User: The target is a DNA-binding protein from Spirochaetales.

Target sequence: MKVMTSLRALLALNMKEQRRISGISQAKLAEKVNTSTHYIGMIETGKKFPSPEMLERIAAALAIDSPDLFSKKDYSPDAIKKFEEQVLQDIENVMAARLKELQQDTQRKS

Starting nanobody, numbered sequentially along the chain: DVQLQESGGGLVQAGGSLRLSCAASGSISSFYSMGWWRQAPGKEREFVARISSRGNTLLADSVKGRFTISIDSAENTLALQMNRLKPEDTAVYYCFADYRKVYWGQGTQVTVSS

Modelled complex:
């Protein structure tokens, strides 16, 4: 049974791959579509989902058609592994930050 | 699954022209895009040009105004017209096709003598 990939995850994987195919950085793509590098980075980690208008600008900047941002590609095991490692690192970072907040709140109670 | 074969490479003097071709085993209209990367000895691979199935193009800044990428649907080939060649353009040129995954050709050598 296949695991269903969310639109956010599919866009994140495909957008990163399409930048790699064209050899452009997040910063260069951000420049081409008149947005911040941080925003491009958030899309590629699944933290933001752009408007239809921004999707069209991104596709144009990458020289692809906008539906192709959501194509189901045969990602290599290496690409899948790198994506999974980044997700695990993000989870670890969030858990560490939450634990630190809890420890600080406990120390501050009167 | 998809096979790509480059041709048209060779030796040319600076200022000259070459036309590279890339033949595909499947219909090129079914790919999301096709294009070219190149690799000079001792350097990392460098993007050259990309064309979508609808004809939208992207060229590296280093080749804009000198190189033209096109698709010939009747011949089922991708072409790269390279004009005003410089010694810095010397590299192995690789064709790619973007479909379910990215497929690569074996490469063709372009050598530009000064």
């Amino acid at each position: 049974m296949k695991v269903m990939t969310s639109l956010r995850a599919l866009l994140a994987l495909n957008m990163k791959e399409q930048r790699r195919i064209s050899g452009i950085s997040q910063a260069k793509l951000a420049e081409k579509v008149n947005t911040s590098t941080h925003y491009i980075g958030m899309i590629e980690t699944g933290k933001k989902f752009p408007s239809p208008e921004m999707l069209e600008r991104i596709a144009a900047a990458l020289a692809i058609d906008s539906p192709d941002l959501f194509s189901k590609k045969d990602y290599s095991p290496d690409a899948i592994k790198k994506f999974e490692e980044q997700v695990l690192q993000d989870i670890e970072n969030v858990m560490a930050a939450r634990l630190k907040e809890l420890q600080q709140d406990t120390q501050r109670k009167s | 699954d998809v096979q790509l074969q480059e041709s048209g490479g060779g030796l040319v003097q600076a200022g000259g022209s070459l036309r590279l071709s890339c033949a595909a085993s499947g219909s090129i209209s079914s790919f999301y895009s096709m294009g070219w990367w190149r690799q000079a000895p001792g350097k990392e691979r460098e993007f050259v040009a990309r064309i979508s199935s609808r004809g939208n193009t992207l060229l590296a800044d280093s080749v804009k105004g000198r190189f033209t990428i096109s698709i010939d649907s009747a011949e089922n080939t991708l072409a790269l017209q390279m004009n005003r060649l410089k010694p810095e353009d010397t590299a192995v040129y690789y064709c790619f096709a973007d479909y379910r995954k990215v497929y690569w050709g074996q490469g063709t050598q372009v050598t530009v003598s000064s």

Advisor: All structures and outcomes here are computed predictions, plausible but not confirmed by measurement.

User: What does S53R do in the binder's CDR2?

Advisor: Predicted binding is improved, and the mutation is kept. S53 only grazes target D65, whereas the longer, positive arginine forms a salt bridge with target D68, which probably explains the gain. Binder S52 also picks up a hydrogen bond to D65.

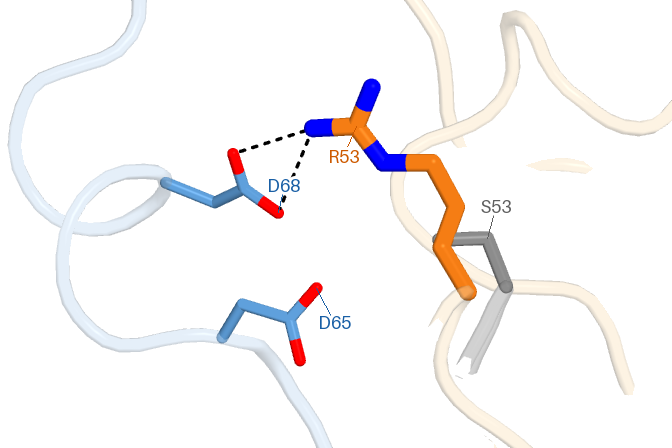
S53R near target D65 and D68, with the old side chain gray, the new one orange and target residues blue. The close-ups each come from a single predicted structure, whose polar contacts are dashed; the text follows the consensus of the predictions, so the two can differ.

User: What about adding Y32I in CDR1?

Advisor: It is computed to be favorable and carries forward. The tyrosine rests against target D68 and S71, while isoleucine meets I64, D68 and K73. A compact hydrophobic side chain may suit I64 well enough to outweigh the loss of binder Y99's backbone hydrogen bond to K73.

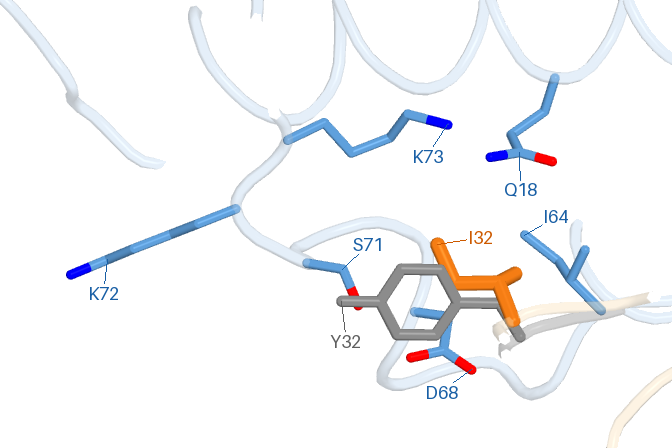
Y32I among target I64, D68, S71 and K73.

User: And N56I in CDR2?

Advisor: Predicted binding is essentially unchanged, so N56 stays. Isoleucine replaces faint contacts with target A63, I64 and D65 with packing against A60 and A63, but these small nonpolar surfaces seem to offer little.

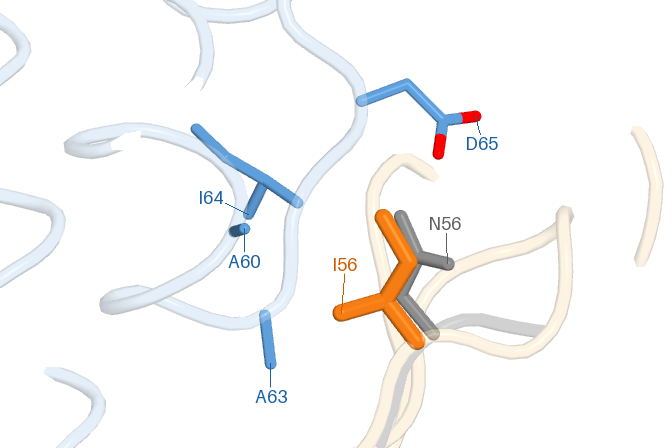
N56I beside target A60, A63, I64 and D65.

User: How does R50F, also in CDR2, fare?

Advisor: Predicted binding is greatly reduced, and R50 is retained. The arginine hydrogen-bonds to the backbone of target Q18 and L62 and to the Q18 and S22 side chains, while lying against I21 and A63. The variant cannot be placed reliably, plausibly because a phenyl ring supplies none of those bonds.

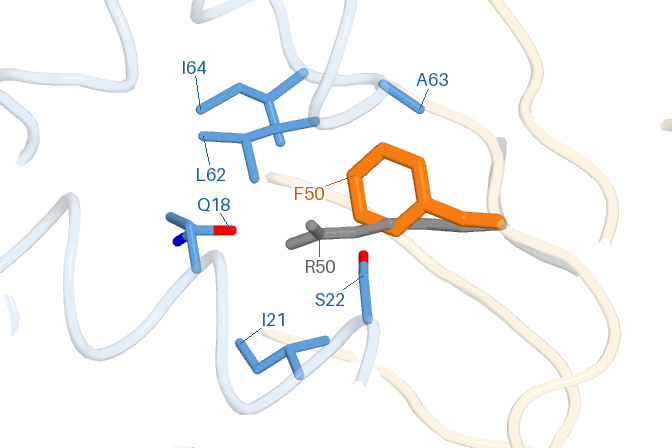
R50F laid onto the earlier pose, near target Q18, I21, S22 and L62.

User: What happens with I28V in CDR1?

Advisor: This step is computed to be neutral and is not kept. Neither side chain makes lasting contact with the target, so trimming a carbon presumably matters little.

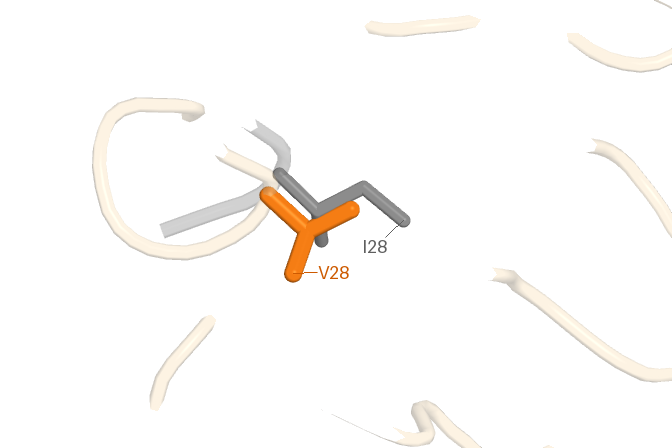
I28V, with no target residue close enough to draw.

User: What about R54N in CDR2?

Advisor: Predicted binding stays about level, leaving the best design so far as it is. Both residues sit against target D65, and a hydrogen bond replaces the salt bridge. A positive charge appears unnecessary here.

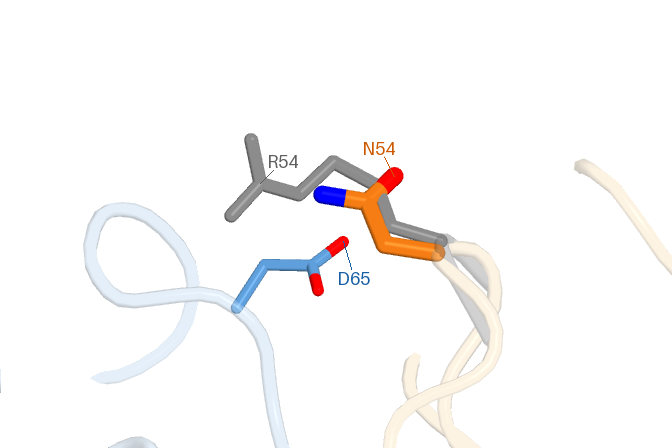
R54N next to target D65.

User: How about R54S+N56I+Y99S+K101R, across CDR2 and CDR3?

Advisor: The combination is computed to be favorable and becomes the best design so far. S54 trades the salt bridge with target D65 for side-chain and backbone hydrogen bonds, and I56 settles against target A63. S99 makes a backbone hydrogen bond to target K73, which Y99 only brushed. R101 comes just within reach of K73, where K101 had no stable partner. N56I was neutral alone, and no single mutation can be given the credit.

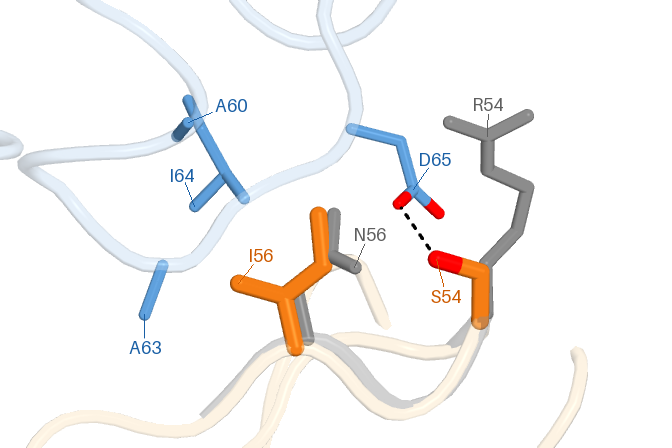
N56I and R54S with target A60, A63, I64 and D65.

User: What does I32K+I56T+R100K+R101Y do, spanning all three CDRs?

Advisor: Predicted binding is reduced, so the set is dropped. K32 keeps target D68 but loses I64 and S71, and T56 shifts from target A63 to A60. R100's salt bridge and backbone pairing with target D74 give way to marginal contact. Y101 has no lasting partner, and binder S99 loses its bond to target K73. Any of these changes could contribute.

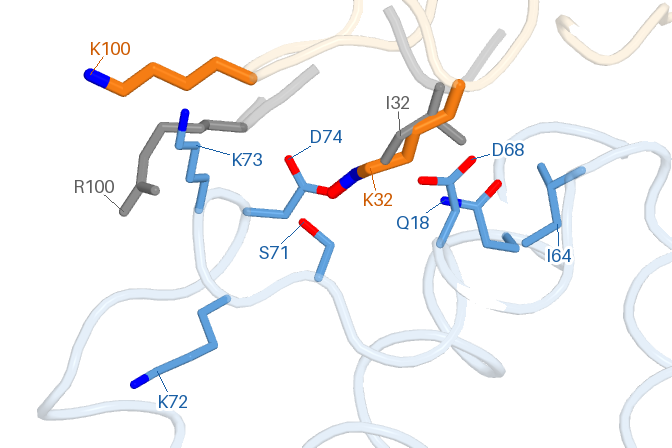
I32K and R100K with target I64, D68, S71, K73 and D74.

User: And V102L in CDR3?

Advisor: It leaves predicted binding about the same, and V102 remains. Either side chain lies against target I21, so the extra bulk apparently adds nothing useful.

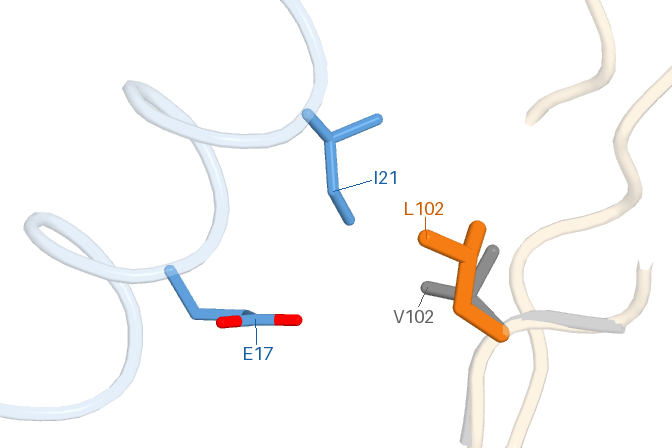
V102L near target E17 and I21.

User: What about R100N in that loop?

Advisor: The mutation is computed to be neutral and is not adopted. Asparagine preserves the packing and backbone pairing with target D74, and a hydrogen bond stands in for the salt bridge. This suggests that the charge is dispensable.

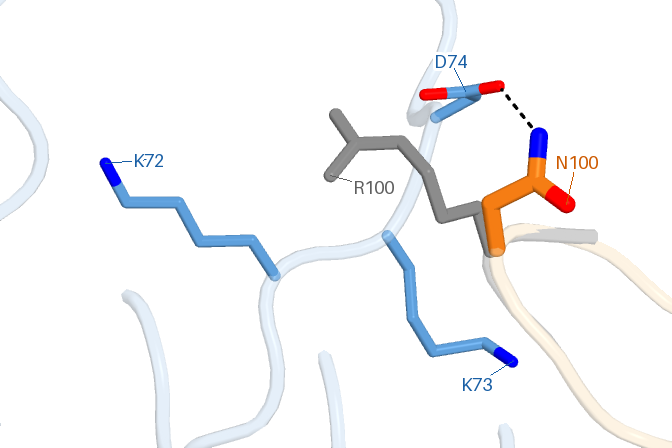
R100N beside target K72, K73 and D74.

User: How does I56F+L58D+F96D+R100I, in CDR2 and CDR3, compare?

Advisor: It is computed to be strongly unfavorable and is discarded. D58 gains a salt bridge with target K32, but F56 loosens the contact with target A63, and I100 keeps only the backbone bond to target D74. D96 largely gives up the ring's packing against target I21, and binder R50 loses its bonds to target Q18 and S22. Putting a charge beside hydrophobic I21 is a plausible cause, though this step does not isolate it.

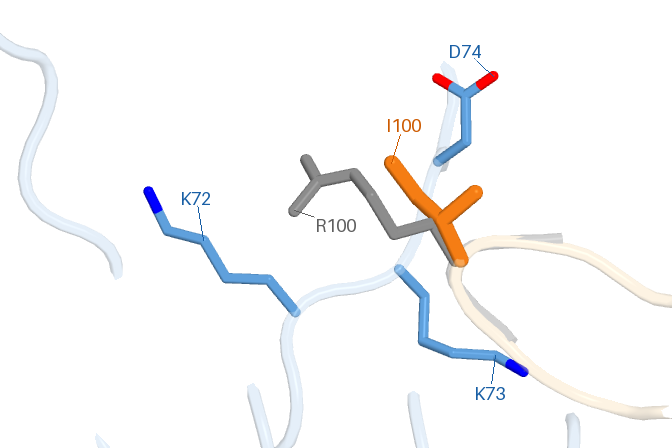
R100I with target K72, K73 and D74.

User: What about S52Y+I56V+F96I+D98H in the same loops?

Advisor: Predicted binding is sharply reduced, so none is kept. In the best design so far, S52 bonds to target D65, I56 touches target A63, and F96 covers target I21. Binder D98 hydrogen-bonds to target Q18 and pairs with K73's charge. The variant has no dependable pose, so crowding at 52 or losing the acid at 98 are only possible explanations.

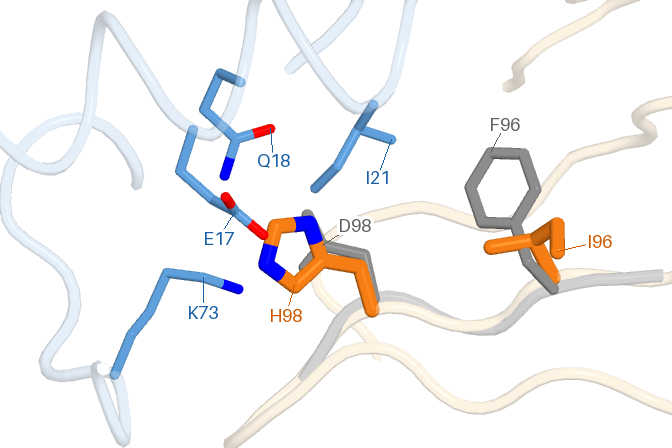
D98H and F96I laid onto the earlier pose, near target E17, Q18, I21 and K73.

User: What does R100K do by itself?

Advisor: Predicted binding is effectively unchanged, and R100 stays. Lysine lacks the salt bridge but retains the packing and backbone pairing with target D74. This mutation alone therefore does not explain the decline in the earlier set containing it.

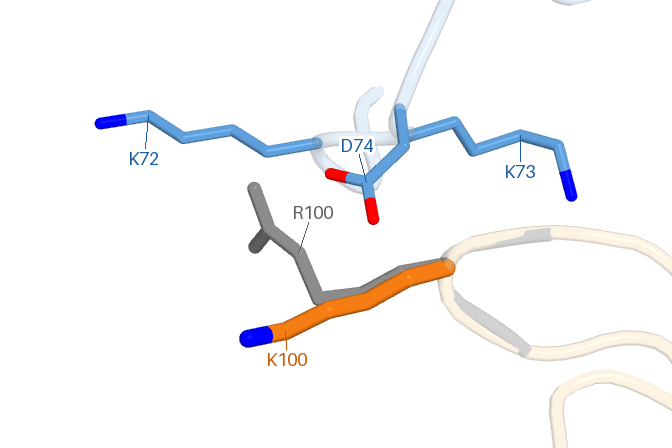
R100K alongside target K72, K73 and D74.

User: And S33A+S52N+R53Y+S99L, across the three CDRs?

Advisor: This set is computed to be highly unfavorable and is left behind. A33 still skims target A63, N52 keeps the bond to target D65, and L99 keeps the backbone bond to target K73. However, Y53 loses the salt bridge to target D68, while binder R50 loses its packing against target I21 and its bonds to the Q18 and L62 backbone. The cost may come both from the missing charge and from disturbing R50.

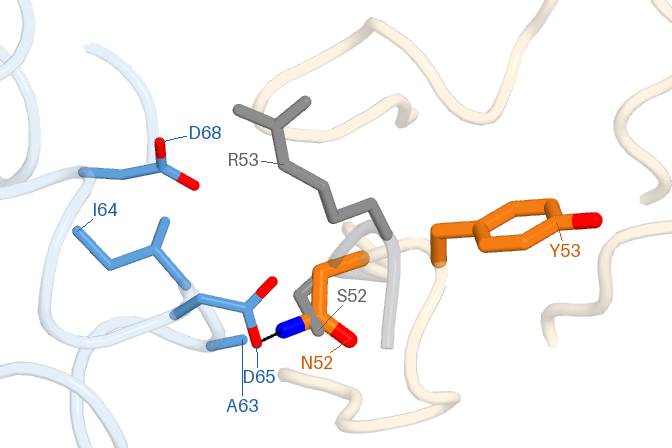
S52N and R53Y near target A63, I64, D65 and D68.

User: What happens with S30G+I32R+R53G+S99Y?

Advisor: Predicted binding is much reduced, so the best design so far stands. R32 gains a hydrogen bond to target S71 but leaves I64 and brings its positive charge close to K73. G53 cannot bridge to target D68, and binder Y99 and S54 lose their backbone bonds to target K73 and D65, respectively. Position 30 stays off the interface. Repulsion and lost contacts may share the blame.

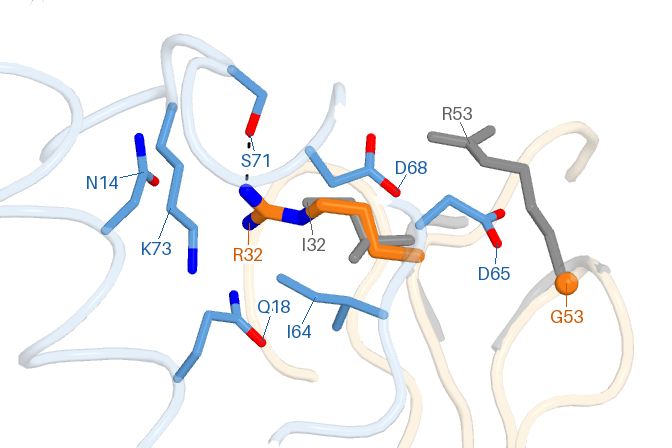
I32R and R53G among target I64, D65, D68, S71 and K73.

User: How about R50D in CDR2?

Advisor: It is computed to be very unfavorable and is rejected. No reliable bound arrangement emerges. Short, negative aspartate cannot donate arginine's hydrogen bonds to the backbone of target Q18 and L62. Together with R50F, this suggests that the site needs both reach and hydrogen-bond donors.

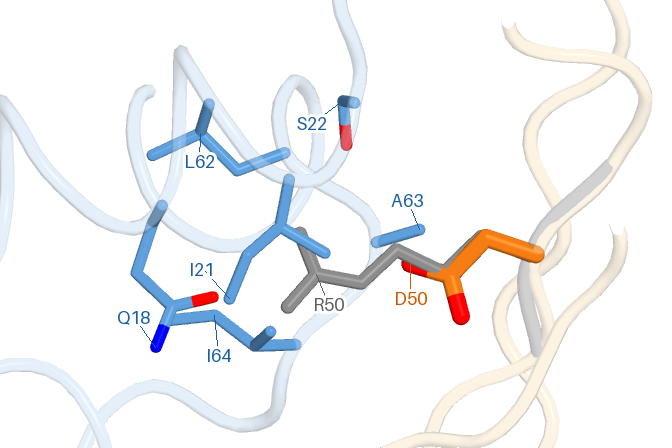
R50D laid onto the earlier pose, with target Q18, I21, S22 and L62.

User: And R53G+S54K+D98L+R100Y, in CDR2 and CDR3?

Advisor: Predicted binding is severely reduced, and the set is not kept. It replaces the side chains that engage target D68, D65, K73 and D74, respectively, and the new contacts are too uncertain to describe. Since binder positions 54 and 100 tolerate some substitutions, R53G and D98L are the likelier culprits, although neither is tested alone.

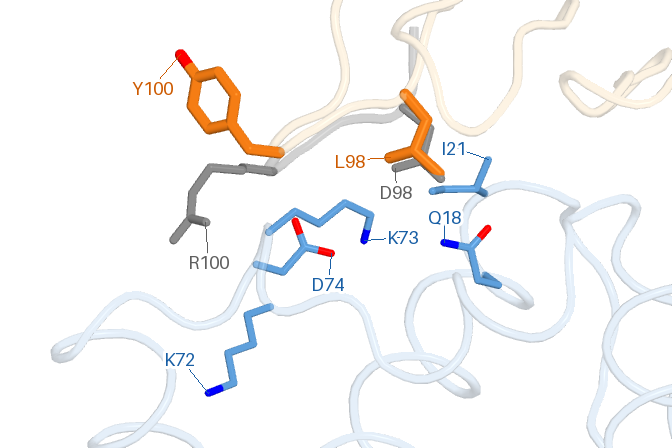
D98L and R100Y laid onto the earlier pose, near target Q18, I21, K73 and D74.

User: Which design is best overall?

Advisor: The one carrying Y32I+S53R+R54S+N56I+Y99S+K101R, whose predicted binding is greatly improved over the start and whose interface is modelled with confidence.

Final sequence: DVQLQESGGGLVQAGGSLRLSCAASGSISSFISMGWWRQAPGKEREFVARISRSGITLLADSVKGRFTISIDSAENTLALQMNRLKPEDTAVYYCFADSRRVYWGQGTQVTVSS

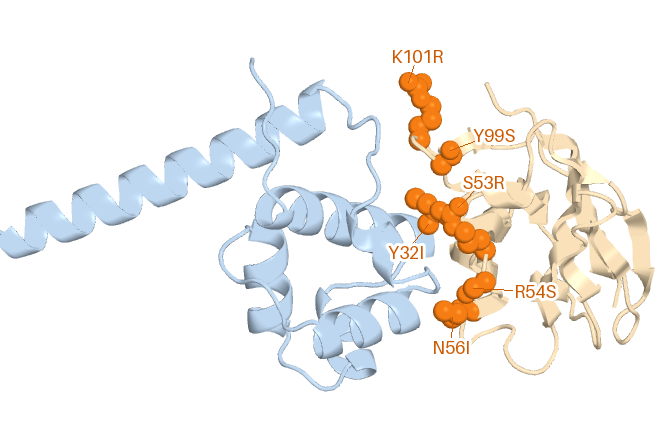
The whole final complex, with the target pale blue, the binder pale orange and side chains that differ from the start as orange spheres.

User: What does this target want from a binder?

Advisor: The predictions most clearly favor arginine at binder position 50, bonding to target Q18, S22 and L62. They also favor arginine at 53 opposite target D68, and a compact hydrophobic residue at 32 against target I64.

The favored design surrounds target I21 with binder W37, F96 and V102, and uses binder D98 to link target Q18 and K73. Small polar residues at binder 52 and 54 engage target D65. Support for 52, 96 and 98 comes only from contacts and combined mutations, and the framework contacts, including binder D61 with target K28, are untested. At binder 100, backbone pairing with target D74 seems to matter more than charge, with arginine, lysine and asparagine all accepted.

The predictions argue against replacing R50 or disturbing its bonds. More tentatively, they discourage a positive charge at binder 32, an acid at 96, and giving up the salt bridges at 53 and 98.